# Substitutions in an antibody Fv modelled against ribosomal protein uL29

The surface covered by the starting antibody lay on the helices of large ribosomal subunit protein uL29 from Buchnera aphidicola subsp. Acyrthosiphon pisum. It combined a patch of leucines and aromatic side chains with charged borders. All structures and binding outcomes described here were computed, and none was measured experimentally.

Target sequence: MKALVGFRKKNKKDLYTELLQLLREQFNLRMQSVSGKLKQPHLLRKVRRNIAQVKTLLDSKEEIK

Starting design: VH: QVQLVQSGAEVKKPGSSVKVSCKASGGTFSRSHISWVRQAPGQGLEWMGWILPYLDVTNYAQKFQGRVIITADESSNTAYMELNSLKSEDTAVYYCAKSGGGSSDWEELILNMLAAIWGQGTMVTVSS VL: DIVLTQTPLSLPVSLGDQASISCRSSQSLDFGPPYTFLHWYLQKPGQSPKLLIYKGSNRDSGVPDRFSGSGSGTDFTLKISRVEAEDLGVYFCSQSTPFTPITFGAGTKLELK

In silico complex, binder last:
């Protein structure tokens, strides 16, 4: 909810950039988890939630200008 | 069934600009990464940049930043690559390439930025 | 930029031979299955590149099963079990790691002895 409010202010290009950053973070956390080195497993859930919020906003933005 | 058809060969003078078109038929256009890749004679492949038409988002290779403009027209399913301030070293075949196996899922789209479908290529010759 | 080093640069063969082409990356292209960002293309003379293998080991639609890809981390291999005349040309590896510029290997020319 709180992160969604911040994301709603971004245009489509900034949301895409945010999605790329979140996906990079997710991959890094997944690699840590697979190797048994993930110290804070709640971070993976948090990044997944933020990714879902950004995807939803990208799907809802219809303006191309 | 997906095809990318590019505009014809061009001969250009140094200092001028060229704009190559790439029309997609079949498959998705808007939620696809359209890349431009060039190949100088006898040389390897060099990525120039891509566009995601749905969002009008571009990403350019650092070497071409400031000289290349990639655009898209969703009404005609056509991407364009404009290269400015041409030099003889820009003589190459220019390809457009599209991500294939497209998905409406953004994560899958980003992970599948590979150049799966290629246009036939456009020869651009820069000579005085 | 991620550098891809192909070996050999030229691979002379007889029809029916097995061929093996190596691609080594300056950085890992493997983030655990299914996140492998190494791909293989064939470019025949006068043609555009065609995708053969994506994500390390997956054959693209219509690619014969004599083509196989393997490897992980930084080391990847393309094998052709029985070379046919239609297989001649230049093979490129490519990487599409998100958040990085797309790059290509220099190519391996598969040619008749």
């Amino acid at each position: 909810m709180k992160a969604l409010v911040g994301f709603r202010k971004k245009n489509k290009k900034d949301l895409y950039t945010e999605l790329l950053q979140l996906l990079r973070e997710q991959f890094n956390l997944r690699m840590q988890s697979v190797s048994g080195k993930l110290k804070q497993p709640h971070l993976l859930r948090k990044v997944r939630r933020n990714i879902a919020q950004v995807k939803t906003l990208l799907d809802s933005k219809e303006e191309i200008k | 069934q997906v095809q990318l058809v590019q505009s014809g060969a061009e001969v250009k003078k140094p200092g001028s600009s060229v704009k190559v078109s790439c029309k997609a038929s079949g498959g998705t256009f808007s939620r696809s990464h359209i890349s431009w890749v060039r190949q100088a004679p006898g040389q390897g492949l060099e990525w120039m940049g891509w566009i995601l038409p749905y969002l009008d988002v571009t990403n350019y290779a650092q070497k071409f930043q400031g000289r290349v403009i990639i655009t898209a027209d969703e009404s005609s399913n056509t991407a364009y690559m404009e290269l400015n301030s041409l030099k003889s070293e820009d003589t190459a075949v220019y390809y457009c390439a599209k991500s294939g196996g497209g998905s409406s899922d953004w994560e899958e789209l980003i992970l599948n930025m590979l150049a799966a479908i290629w246009g036939q290529g456009t020869m651009v010759t820069v000579s005085s | 930029d991620i550098v891809l080093t192909q070996t050999p640069l030229s691979l002379p063969v007889s029809l029916g031979d097995q061929a093996s082409i190596s691609c080594r990356s300056s950085q890992s292209l493997d983030f655990g299955p299914p996140y492998t960002f190494l791909h293989w293309y064939l470019q025949k003379p006068g043609q555009s590149p065609k995708l053969l293998i994506y994500k390390g080991s997956n054959r693209d639609s219509g690619v014969p099963d004599r083509f196989s890809g393997s490897g992980s981390g930084t080391d990847f291999t393309l094998k052709i079990s029985r070379v046919e005349a239609e297989d001649l040309g230049v093979y490129f590896c490519s990487q599409s790691t998100p958040f990085t510029p797309i790059t290509f290997g220099a190519g391996t020319k598969l040619e008749l002895k």

The prefixes H: and L: mark the binder's heavy and light chains, each numbered sequentially, and unprefixed residues belong to the target. Initially, CDR-H2 covered Tyr16, while CDR-H3 lay across Leu19, Leu20, Leu23 and Leu58. Salt bridges joined H:Asp105 and H:Glu107 to Lys55, and H:Arg31 to Asp59. The light chain reached from Leu20 to Met31. Each mutant was built from, and compared with, the best design so far, termed the working design.

## H:tryptophan 50 to leucine and L:aspartate 30 to glycine

With H:Leu50 and L:Gly30, the binder was predicted to hold the target about as tightly as the working design, which was retained. In CDR-H2, the tryptophan had rested against Tyr16, a contact the smaller leucine lost. Position L:30 in CDR-L1 made no steady contact in either form. H:Leu52, H:Leu55 and H:Val57 also surrounded Tyr16, which may have made the loss tolerable.

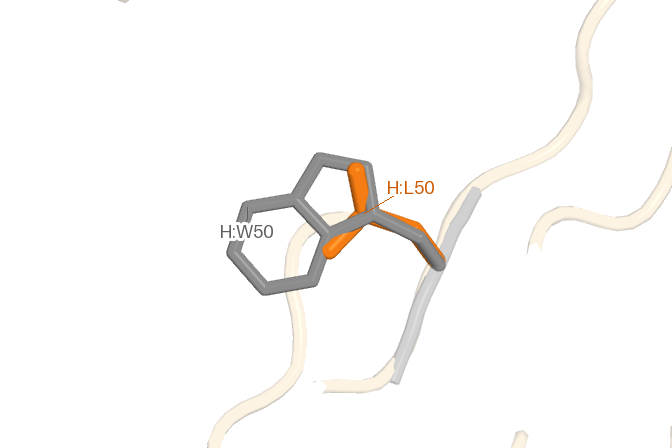
H:tryptophan 50 to leucine, with the old binder overlaid on the new pose, the old side chain gray and the new orange; no target residue, otherwise blue, is near enough to appear. Throughout, dashed lines are the polar contacts of just the one model drawn; the discussion ignores those that don't recur across predictions.

## H:aspartate 56 to arginine, H:isoleucine 110 to proline and L:phenylalanine 99 to leucine

When H:Arg56, H:Pro110 and L:Leu99 were introduced, predicted affinity held, and the mutant was not adopted. The arginine lost a backbone hydrogen bond to Lys13. Proline, also nonpolar, kept the isoleucine's contacts with Tyr16, Leu19, Leu20 and Leu23. In CDR-L3, leucine retained Leu20 but exchanged Leu23 and Arg24 for Thr17.

The pose shifted, breaking the salt bridge from H:Asp105 to Lys55 and bringing L:Phe31 onto Leu23 and Arg24. Gains and losses may have cancelled.

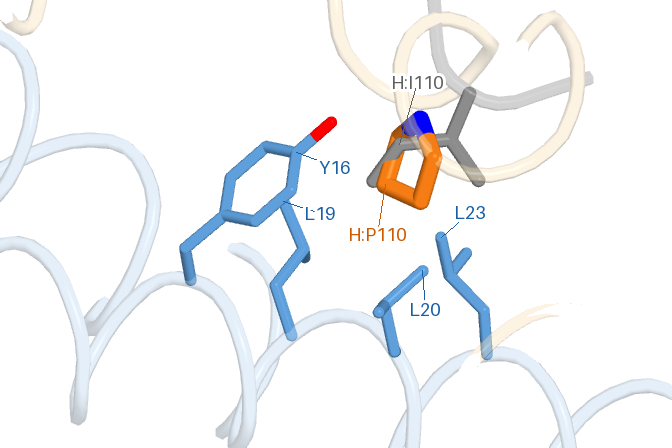
H:isoleucine 110 to proline, beside Tyr16, Leu19, Leu20 and Leu23.

## H:tyrosine 54 to serine and H:serine 104 to proline

The combination of H:Ser54 and H:Pro104 was predicted to strengthen binding and became the working design. In CDR-H2, the tyrosine's backbone hydrogen bond to Lys12 gave way to a hydrogen bond from serine to Glu62, whose carboxylate suits a small hydroxyl donor. In CDR-H3, position 104 lost a marginal contact with Asp59. Elsewhere, H:Trp106 left Leu19 and L:Phe99 left Leu23. The new bond was a plausible source of the gain, although proline could also have stiffened its loop.

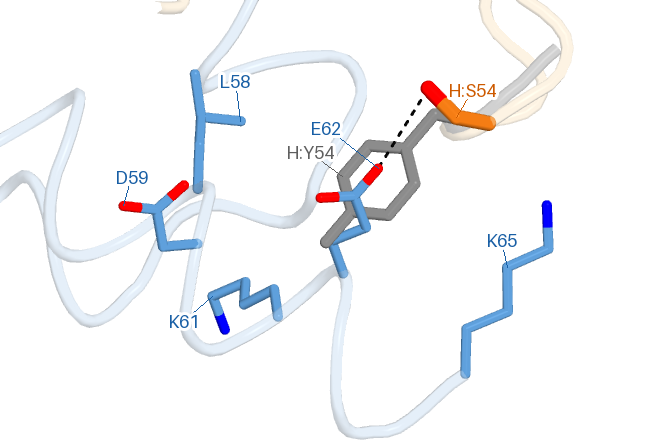
H:tyrosine 54 to serine, near Leu58, Asp59, Lys61, Glu62 and Lys65.

## H:aspartate 56 to glutamine, L:phenylalanine 37 to valine and L:proline 98 to leucine

The expected effect of H:Gln56, L:Val37 and L:Leu98 on affinity was detrimental, and they were discarded. The phenylalanine in CDR-L1 had lain against Phe27, while the aspartate and proline had only grazed Lys13 and Leu20, respectively. None of the replacements made steady contact. H:Glu107 also lost its hydrogen bond to Gln26, although H:Leu111 gained Leu23. Removing an aromatic partner of Phe27 was a likely cost, but it was not tested alone.

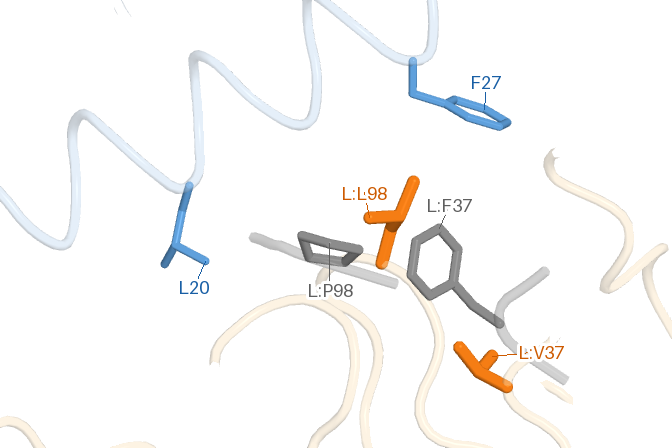
L:proline 98 to leucine and L:phenylalanine 37 to valine, with Leu20 and Phe27.

## L:phenylalanine 31 to tyrosine

L:Tyr31 was expected to leave binding essentially unchanged and was not kept. The ring in CDR-L1 stayed against Phe27, while the residue added contact with Met31 and a backbone hydrogen bond to Arg30. H:Glu107 also formed a salt bridge with Arg48. These additional contacts brought no evident benefit.

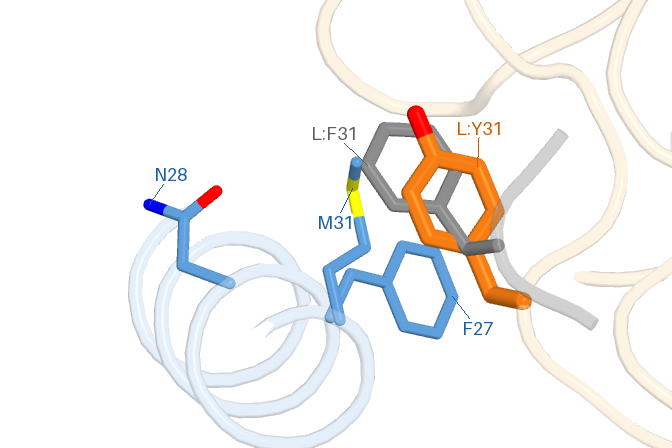
L:phenylalanine 31 to tyrosine, beside Phe27, Asn28 and Met31.

## H:glutamate 107 to threonine

With H:Thr107, the binder was predicted to hold the target more firmly, and this mutant became the working design. The glutamate in CDR-H3 had touched Leu23, hydrogen-bonded to Gln26 and formed a salt bridge with Lys55. Threonine kept the Leu23 contact and hydrogen-bonded to Lys55, giving up both the bridge and the Gln26 bond. A compact, neutral side chain probably suited this boundary between leucine and lysine, supplying a polar partner without burying a charge.

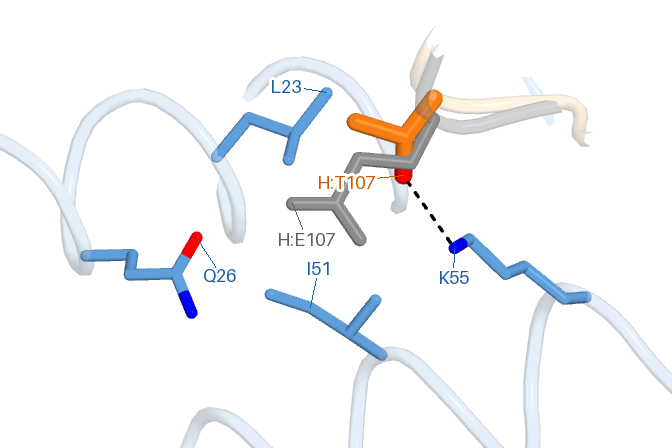
H:glutamate 107 to threonine, among Leu23, Gln26, Ile51 and Lys55.

## H:tryptophan 106 to proline

After the substitution to H:Pro106, the modelled binder held the target more loosely than the working design, which was retained. The tryptophan had spread over Lys55, Leu58 and Glu62 and hydrogen-bonded to Asp59. Proline, small and unable to donate a hydrogen bond, touched only Tyr16 and Leu58. The pose shifted, separating H:Arg31 from Asp59, and H:His33 and H:Trp50 from Tyr16. New nonpolar contacts from H:Leu109, H:Leu111 and L:Phe31 did not compensate, suggesting that the indole had anchored the pose.

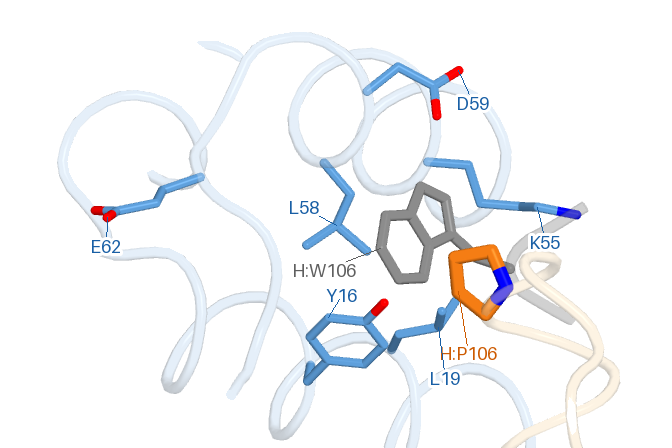
H:tryptophan 106 to proline, with Tyr16, Leu19, Lys55, Leu58, Asp59 and Glu62.

## L:phenylalanine 31 to tyrosine, alongside H:Thr107

When L:Tyr31 was placed in this newer background, predicted affinity held, and the phenylalanine stayed. Either ring contacted Phe27, so the hydroxyl apparently added little. Elsewhere, H:Pro53 lost a backbone hydrogen bond to Lys65.

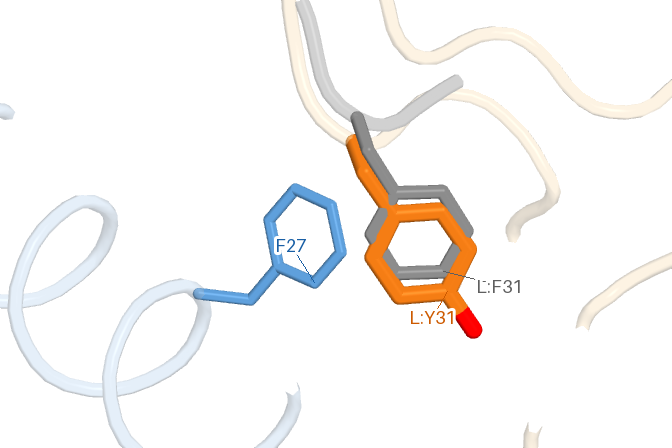
L:phenylalanine 31 to tyrosine, next to Phe27.

## H:proline 104 to asparagine and H:leucine 109 to isoleucine

Together, H:Asn104 and H:Ile109 were predicted to strengthen binding, and both entered the working design. Neither CDR-H3 position contacted the target steadily before or afterwards. Nearby, H:Leu111 gained Leu23 while H:Ile110 lost Leu20. The loop may have settled differently, but the contacts did not explain the gain or assign it to either substitution.

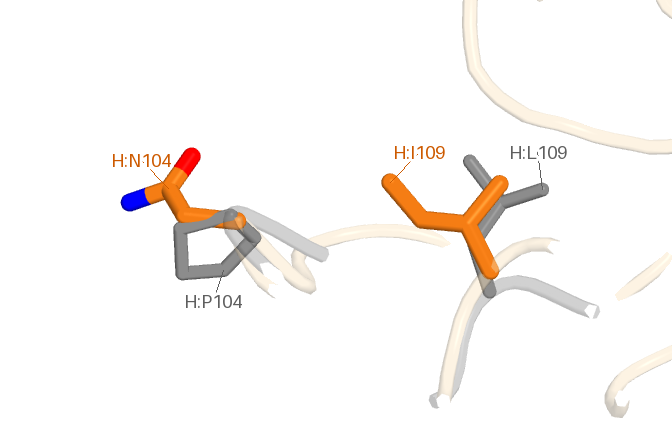
H:proline 104 to asparagine and H:leucine 109 to isoleucine, with no target residue near enough to appear.

## H:aspartate 105 to methionine

The expected effect of H:Met105 on affinity was severely detrimental, and it was rejected. The aspartate had formed a salt bridge with Lys55, which uncharged methionine could not reproduce, and the mutant could not be placed reliably on the target. This charge pair may have become especially important once H:Glu107 had been replaced.

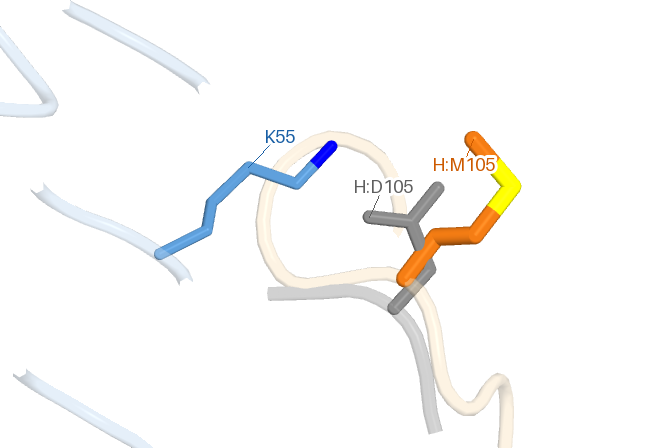
H:aspartate 105 to methionine, with Lys55.

## H:threonine 107 to phenylalanine and L:phenylalanine 31 to tyrosine

H:Phe107 with L:Tyr31 was expected to weaken binding greatly, and the pair was discarded. The new phenylalanine touched Leu23 and Gln26 but lost the hydrogen bond to Lys55. The tyrosine kept Phe27 and added Met31. H:Trp106 gained Tyr16 and L:Pro98 gained Phe27, but H:Arg31 parted from Asp59, H:Trp50 from Tyr16 and H:Ser54 from Glu62. Because the tyrosine alone had been neutral in earlier backgrounds, the bulky, nonpolar ring at H:107 was the likelier cause.

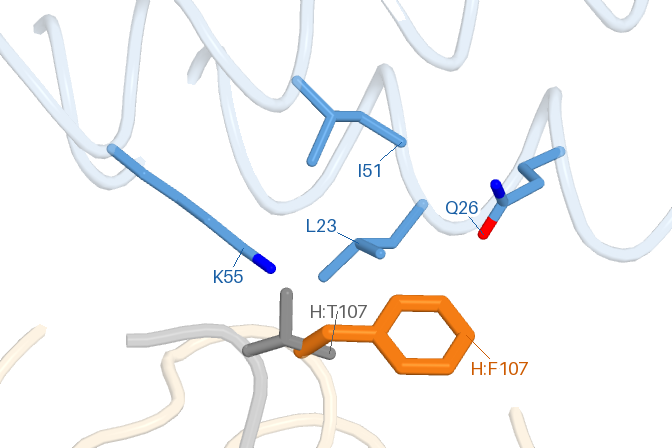
H:threonine 107 to phenylalanine, among Leu23, Gln26, Ile51 and Lys55.

## H:valine 57 to tryptophan and L:proline 98 to threonine

With H:Trp57 and L:Thr98, the binder was predicted to hold the target far less firmly, and neither was kept. The valine had fitted against Lys13 and Tyr16, while the proline had brushed Leu20. No reliable pose emerged for the mutant. Tryptophan may have crowded the helix, or losing proline may have loosened CDR-L3; the two effects could not be separated.

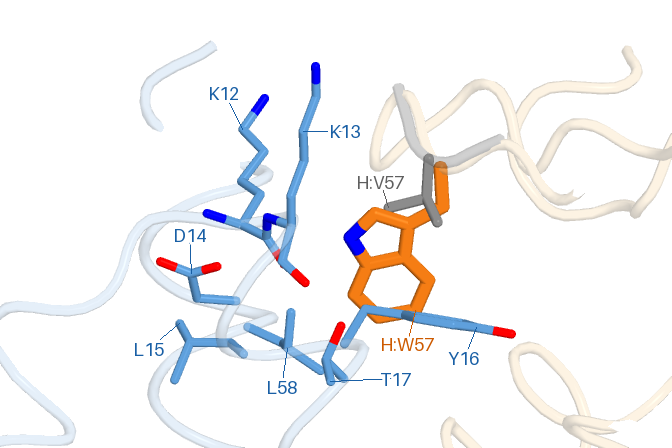
H:valine 57 to tryptophan, overlaid on the earlier design's pose, with Lys12 through Thr17 and Leu58.

## H:phenylalanine 29 to leucine, H:serine 32 to histidine and L:phenylalanine 31 to tyrosine

After H:Leu29, H:His32 and L:Tyr31 were introduced, the modelled binder held the target more tightly and became the working design. Neither CDR-H1 position made steady contact in either form, and the tyrosine simply preserved the contact with Phe27. Its earlier neutrality hinted at an indirect effect through CDR-H1, but the contacts left the gain unexplained.

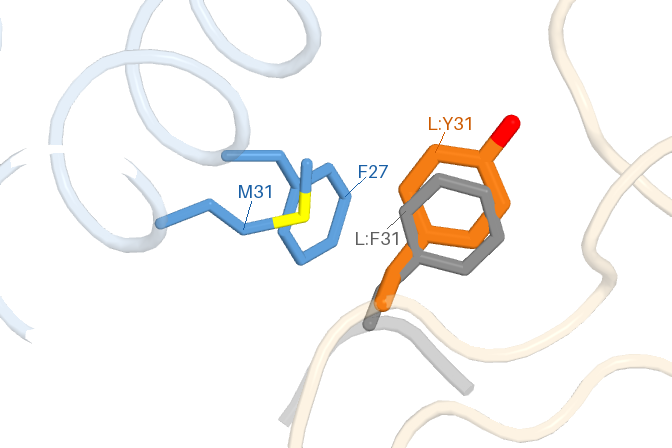
L:phenylalanine 31 to tyrosine, near Phe27 and Met31.

## H:proline 53 to leucine

When H:Leu53 was introduced, predicted affinity fell, so the proline was retained. Proline had only skimmed Lys65, and leucine made no steady contact. However, H:Arg31 lost its salt bridge to Asp59, and hydrogen bonds from H:His33 to Tyr16 and H:Ser54 to Glu62 disappeared. The proline's rigid backbone probably held CDR-H2 in a shape that supported these interactions.

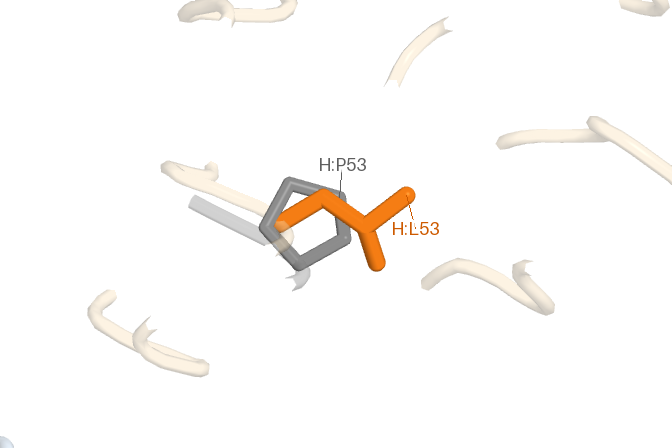
H:proline 53 to leucine, with no target residue near enough to appear.

## L:glycine 56 to alanine and L:threonine 97 to aspartate

L:Ala56 and L:Asp97 were predicted to leave binding about the same and were not adopted. These positions, in CDR-L2 and CDR-L3, had no steady target contact before or afterwards, which probably explained their tolerance.

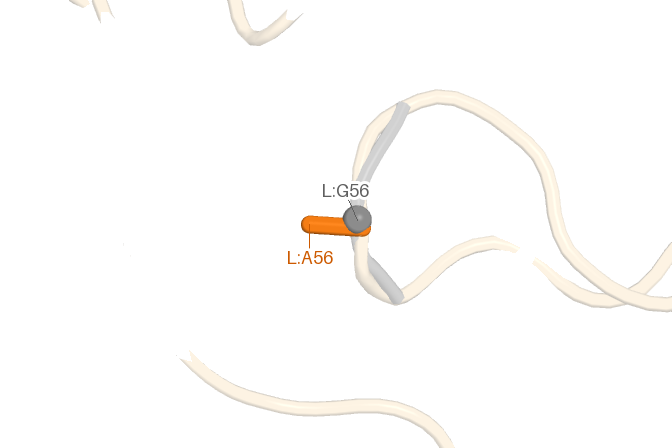
L:glycine 56 to alanine, with no target residue near enough to appear.

## The final design and the preferences of the surface

The best design carried H:Leu29, H:His32, H:Ser54, H:Asn104, H:Thr107, H:Ile109 and L:Tyr31. It was predicted to bind far better than the starting design, with a confidently modelled interface.

Final design: VH: QVQLVQSGAEVKKPGSSVKVSCKASGGTLSRHHISWVRQAPGQGLEWMGWILPSLDVTNYAQKFQGRVIITADESSNTAYMELNSLKSEDTAVYYCAKSGGGSNDWTEIILNMLAAIWGQGTMVTVSS VL: DIVLTQTPLSLPVSLGDQASISCRSSQSLDYGPPYTFLHWYLQKPGQSPKLLIYKGSNRDSGVPDRFSGSGSGTDFTLKISRVEAEDLGVYFCSQSTPFTPITFGAGTKLELK

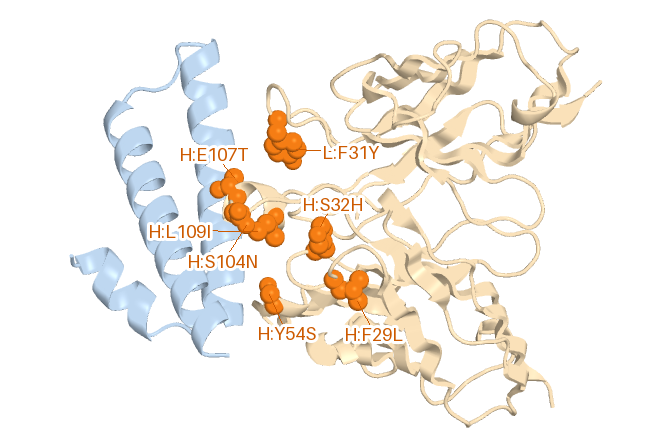
The final complex, with the target pale blue, the binder pale orange and side chains that differ from the start as orange spheres.

The predictions favored nonpolar cover for the target's hydrophobic patch. H:Trp50, H:Leu52, H:Leu55, H:Val57 and H:Ile110 surrounded Tyr16, which also hydrogen-bonded to H:His33. H:Leu111 met Leu23 and Phe27, while aromatic rings at L:31, L:35 and L:99 gathered around Phe27.

Along the charged border, the models favored an acid at H:105 and a small hydroxyl side chain at H:107 for Lys55, together with tryptophan at H:106 spanning Lys55 to Glu62. H:Arg31 paired with Asp59 and Glu62, H:Ser54 hydrogen-bonded to Glu62, and framework H:Glu74 paired with Lys65.

The clearest changes to avoid were removing the charge at H:105, the indole at H:106 or the proline at H:53. Less certainly, since they were tested only in combinations, the predictions disfavored bulky rings at H:57 and H:107, and loss of L:Phe37 or L:Pro98.